# Designing a minibinder for a Bacillus OB-fold protein

A protein surface that mixes aromatic and aliphatic side chains with charges of both signs poses a double problem. A partner must cover the nonpolar groups while compensating any polar group that it separates from water. The target here, an OB-fold nucleic acid binding domain-containing protein from the Bacillus cereus group, presented such a surface.

Target sequence, possibly one domain of the protein: MAERTHACGKVTVEAVGQTVQLKGWVQKRRDLGGLIFIDLRDRTGIVQVVFNPETSKEALEVAETIRSEYVLHVEGTVVERGEGAINDNMATGLIEVQATKVNVLNAAKTTPIIISDDTDASED

Starting binder, a helical design of 64 residues: RDEFERFEDIFLTMMEIFAEDGGPWEEFERFARDLFEQRGIPEEEFDELVDRYEPEYRALLENR

Predicted starting complex, target first:
Amino acid sequence: MAERTHACGKVTVEAVGQTVQLKGWVQKRRDLGGLIFIDLRDRTGIVQVVFNPETSKEALEVAETIRSEYVLHVEGTVVERGEGAINDNMATGLIEVQATKVNVLNAAKTTPIIISDDTDASED
Amino acid sequence: RDEFERFEDIFLTMMEIFAEDGGPWEEFERFARDLFEQRGIPEEEFDELVDRYEPEYRALLENR
């Protein structure tokens, strides 16, 4: 299992400028004009993760496949939200995470190393 | 097609994350049940996951 550096609800303004690694599940996914915003949740709370092609096109491409309930490992840089984007309804509402990498953890049971002679080419 | 298998994968991944924090089984069950209910998974299918994996969760905590 990939390691994490912070719990989602514990990322604060003190982390601005730092690279963090988070694990949690998708509470909400929003697709806005080429950007993807994810409310990533764990037992401590929620933090907004932003996928921007200028930050990482590869991470954005993975985020395009993400559904609600998926479990993710995210690496990214903590930044302050712009004044108009501050969310007073979240404890982490002053900051967000600009994603540089993302992995979908709930798909880990599929392994390309294990090759069956008869059925692995079939996806249901 | 097989939404139960996909949700089983999610259940197991959440379980590992909760175990890293040392959270009690009851807290994990509550969070996972809420998530699965929101997605419309039949309660009996969720209960099957609970029955199957509660012993494994307790074993994960014992390996800390």

All structures and binding effects below were predicted by computation, and none was measured. A script chose the changes, making each variant from the best design so far, called the current lead.

## R58->D

The model suggested that R58->D left affinity about where it was. The change reversed a charge on the binder's third helix, but neither design could be placed reliably on the target, so there were no contacts to compare. The starting design remained the lead.

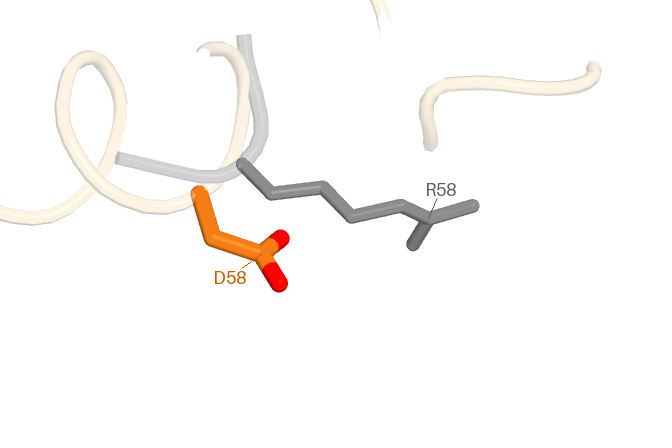
R58->D, with the old binder laid onto the new pose, the old side chain gray and the new one orange; target residues, blue in other close-ups, are too distant to appear. Each close-up shows one of several predicted models, with close polar atoms joined by dashes; the text follows the consensus of the predictions, so the two can differ.

## E3->V

With E3->V, predicted binding was essentially unchanged. Trading an acid on the first helix for a small hydrophobic side chain still gave no dependable binding arrangement, and the change was not kept.

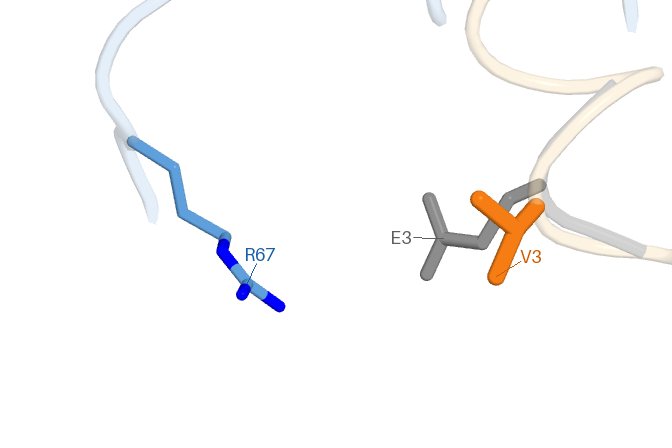
E3->V, shown with target R67.

## D21->F

The complex bearing D21->F was likely no tighter or looser than that of the current lead. An aromatic ring at the far end of the first helix left the binder's placement uncertain, so D21 stayed.

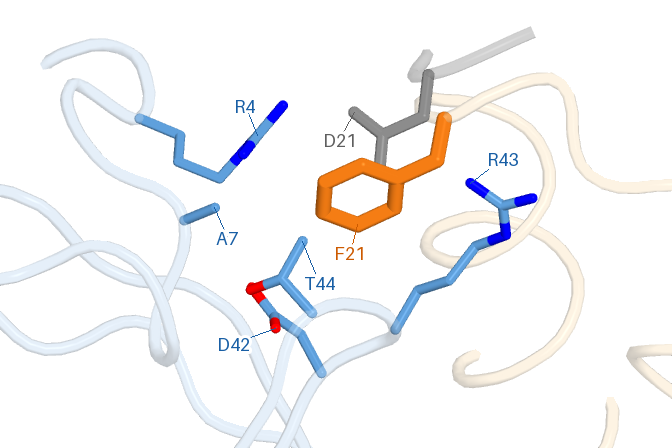
D21->F, shown with target R4, A7, D42, R43 and T44.

## D9->A + G23->A + L35->H

For binding, D9->A + G23->A + L35->H was predicted to be beneficial. The binder now took up a credible position. Its A9 lay against target K109, and its loop residue A23 against target R43. On the second helix, H35 touched target W25 and E69 and hydrogen-bonded to the E69 backbone.

Alanine favors helices more than aspartate does and is less flexible than glycine, while histidine offers hydrogen bonds that a leucine side chain cannot. Any of these might have helped, but no change was tested alone. All three entered the new lead.

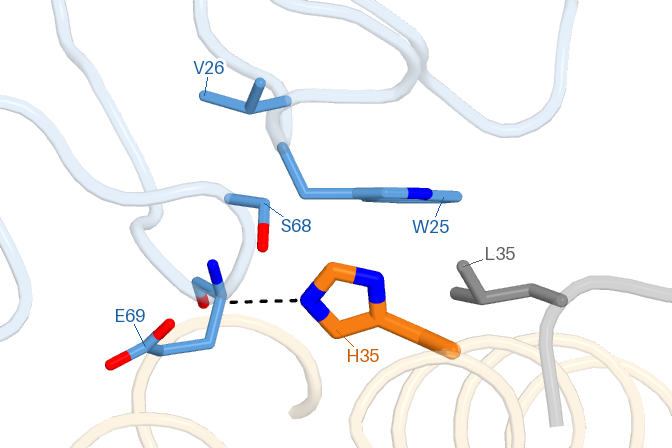
L35->H, shown with target W25, V26, S68 and E69.

## E8->K

For the E8->K variant, the computed strength of binding shrank. Neither side chain held a steady contact with the target, but other contacts moved. Binder R6 lost its salt bridge to target E69 while binder R39 gained one, and the hydrogen bonds from binder H35 and R39 to the target backbone disappeared. The charge reversal seemed to act indirectly, and E8 was retained.

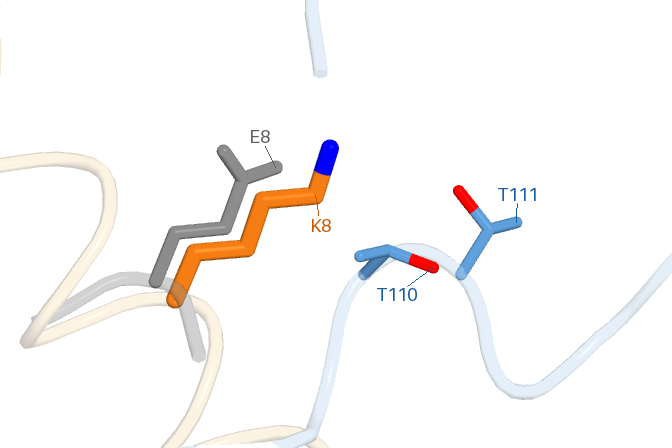
E8->K, shown with target T110 and T111.

## E56->K

The E56->K variant was expected to bind less avidly than the current lead. Lysine reached target I115, whereas glutamate had no lasting partner. However, binder E16 lost its salt bridge to target K109, and binder Y53 left target P112. The new contact apparently did not repay these losses, and the change was dropped.

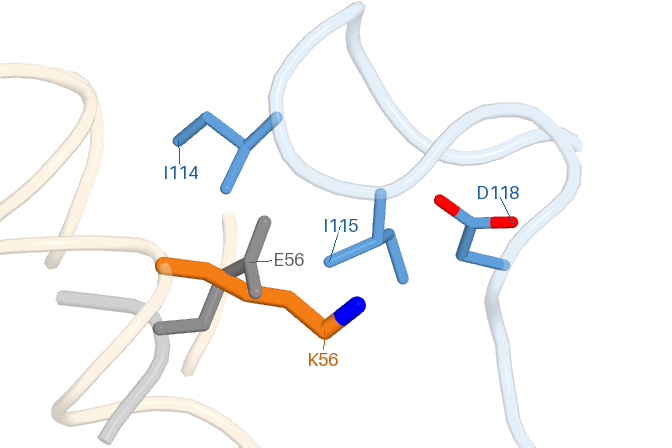
E56->K, shown with target I114, I115 and D118.

## E20->Q

The model suggested that E20->Q lowered affinity. Binder E20 had formed salt bridges with target R4 and K23, whereas glutamine only grazed target M1. Binder Y53 also lost contact with target P112. Because glutamine has nearly the shape of glutamate, the negative charge was probably what suited this basic patch. E20 stayed.

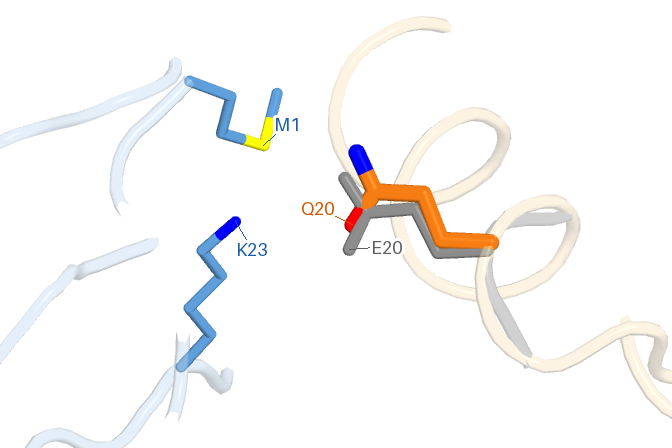
E20->Q, with the old binder laid onto the new pose and target M1 and K23 drawn.

## R39->N

With R39->N, predicted binding improved greatly over the current lead. Arginine had rested against target S68 and E69 and hydrogen-bonded to the backbone of target V26 and S68. Asparagine kept that packing and bonded to the backbone of S68 and E69, as well as to the S68 side chain. Elsewhere, binder E16 lost touch with target M1.

A short amide can both donate and accept hydrogen bonds, and it has less flexibility to surrender than arginine, which may explain its fit to this target loop. The variant became the lead.

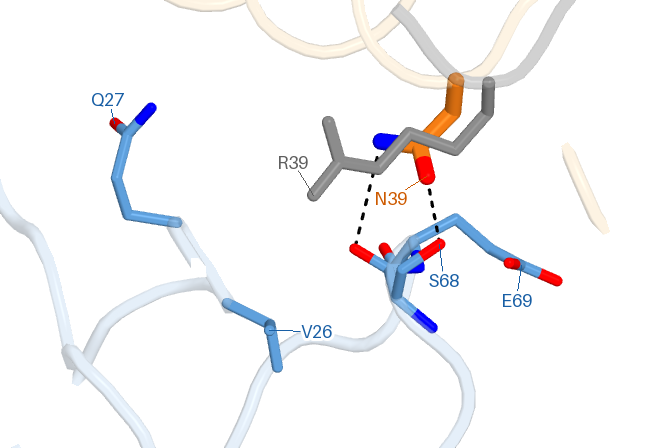
R39->N, shown with target V26, Q27, S68 and E69.

## M14->G

The complex bearing M14->G was likely looser than that of the current lead. Methionine had leaned on target W25, which glycine hardly reached. Binder F7, I17 and F31 found new contacts, but binder N39 lost its packing against target S68 and its bond to the target E69 backbone. Glycine probably left the tryptophan less well covered and may also have weakened the helix. M14 was kept.

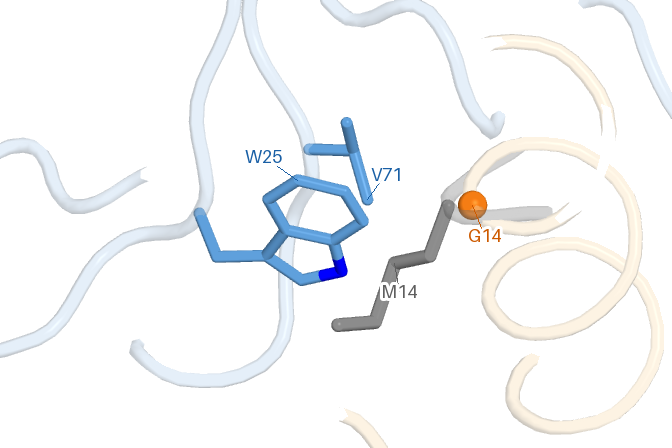
M14->G, shown with target W25 and V71.

## L12->V + D21->L + E27->D

As far as modelled binding went, L12->V + D21->L + E27->D was severely detrimental, and the binder could no longer be positioned with confidence. In the lead, L12 had touched target K109, D21 had formed a salt bridge with target R4 while lying against target R43, and E27 had paired with R43.

Removing one acid and shortening another plausibly undermined the pairing with these arginines, although valine is also a poorer helix former than leucine. The blame could not be divided, and all three changes were discarded.

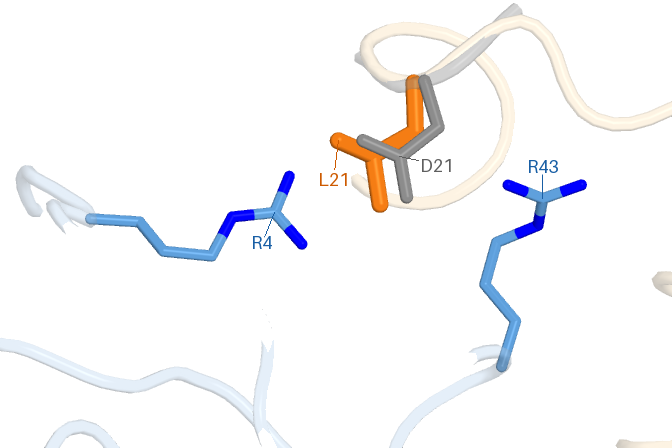
D21->L, with the variant laid onto the earlier design's pose and target R4 and R43 drawn.

## T13->A

For the T13->A variant, the predicted strength of binding grew. Alanine sat against target V71, L105 and N106, just as threonine had. The backbone of binder I17 gained a hydrogen bond to target R4, while binder L12 and E16 let go of target K109. A smaller, helix-favoring residue may have let the first helix settle more comfortably. This variant became the lead.

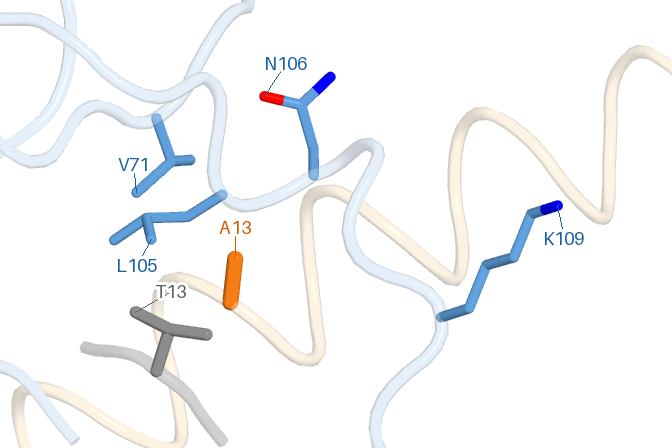
T13->A, shown with target V71, L105, N106 and K109.

## I10->T

The I10->T variant was expected to bind less tightly than the current lead. Isoleucine had fitted against target E69 and N106, and threonine replaced that packing with a hydrogen bond to N106. A hydroxyl must give up water to make such a bond, so the net gain may have been too small to offset the lost packing. I10 remained.

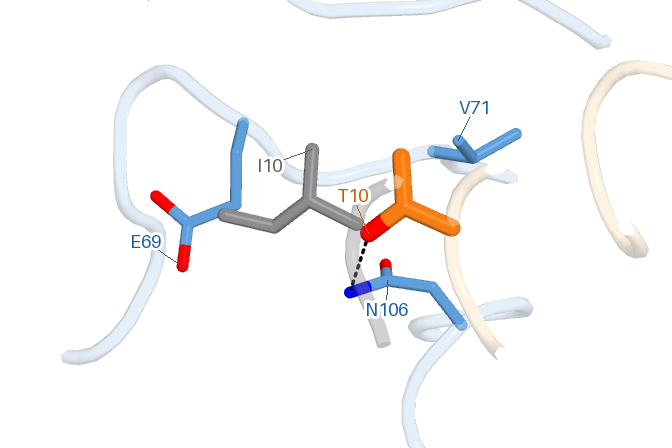
I10->T, shown with target E69, V71 and N106.

## A13->M

The model suggested that A13->M left affinity lower than before. Methionine kept alanine's contacts with target V71, L105 and N106 and also reached P112. Yet the bond from the binder I17 backbone to target R4 vanished, as did that from binder N39 to the target E69 backbone. Together with the threonine result, this implied that bulk here interfered with the seating of the helix. A13 stayed.

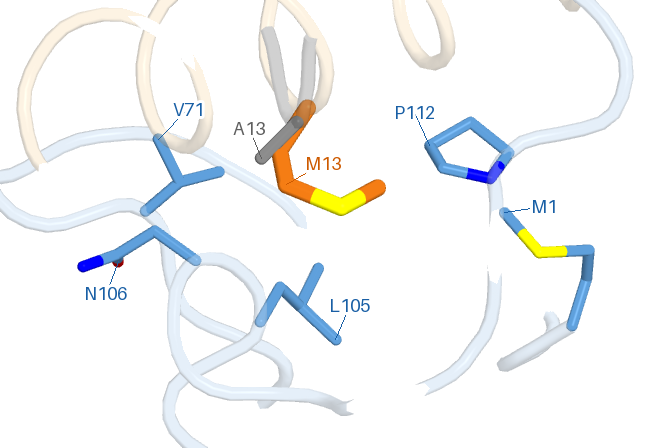
A13->M, shown with target M1, V71, L105, N106 and P112.

## N39->D

With N39->D, computed binding deteriorated sharply. Asparagine's hydrogen bonds to target S68 and E69 were gone, and a negative charge now sat near the E69 carboxylate. The binder shifted: its R6 parted from target E69 and its F31 from target R41 and R43, although its D21 gained a salt bridge to R43.

Aspartate matches asparagine in size but lacks its donor group, so lost hydrogen bonds and repulsion probably both contributed. N39 was retained.

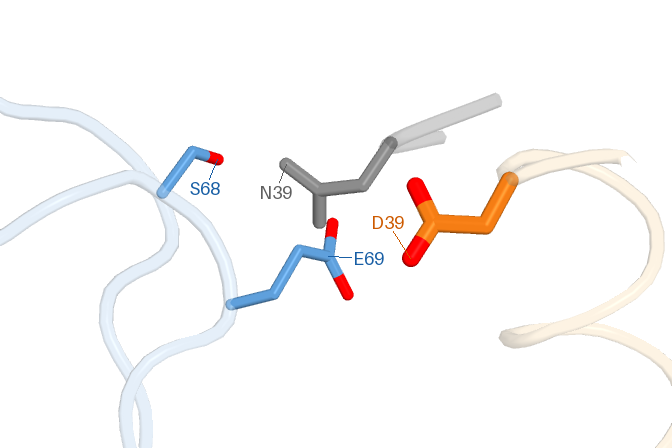
N39->D, shown with target S68 and E69.

## D2->T

The complex bearing D2->T was predicted to be tighter than that of the current lead. The contacts did not explain this. Neither residue engaged the target steadily, binder F31 lost contact with target R41, and binder N39 lost its bond to the target E69 backbone. The change was carried forward into a new lead.

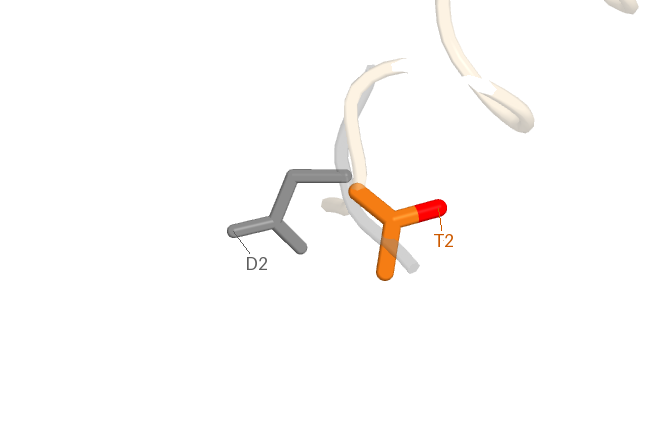
D2->T, with no target residue near enough to be drawn.

## F18->W

The F18->W variant was expected to bind far less avidly than the current lead. Both rings contacted target W25 and R43, but with tryptophan the binder moved. Its I17, F31 and H35 lost their packing against target G24, R43 and W25, respectively, while its D21 gained a salt bridge to R43. The larger ring seemed to pry its neighbors away, and F18 was kept.

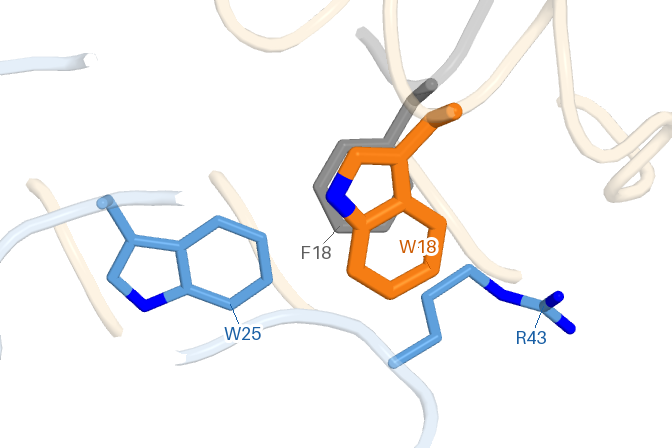
F18->W, shown with target W25 and R43.

## The resulting design

The best design overall carried D2->T + D9->A + T13->A + G23->A + L35->H + R39->N. It was predicted to bind far better than the start, with a confidently modelled interface.

Final sequence: RTEFERFEAIFLAMMEIFAEDGAPWEEFERFARDHFEQNGIPEEEFDELVDRYEPEYRALLENR

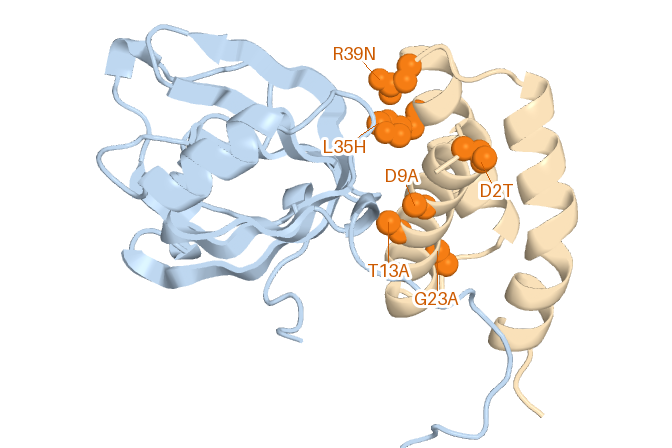
The whole final complex, with the target pale blue, the binder pale orange and side chains that differ from the start as orange spheres.

## What this target wants from a binder

The predictions favored a closely fitted, largely nonpolar center built from the first two helices. Binder M14, F18, F31 and H35 gathered around target W25, while binder I10 and A13 met the surface around target N106. Among the residues tried, the preferences were isoleucine at 10, a small alanine at 13, methionine at 14 and phenylalanine at 18.

Around that center, they favored complementary polar groups. Binder acids E20, D21 and E27 faced the basic patch of target R4, K23 and R43, with the clearest evidence for E20, and binder R6 paired with target E69. At binder position 39, a short neutral amide suited the target's S68 and E69 loop much better than arginine or aspartate did.

The predictions argued against added bulk at binder positions 13 and 18, glycine at 14, threonine at 10, loss of the charge at 20 and an acid at 39. They also disfavored lysine at 8 and 56, even though the original glutamates had no steady hold on the target.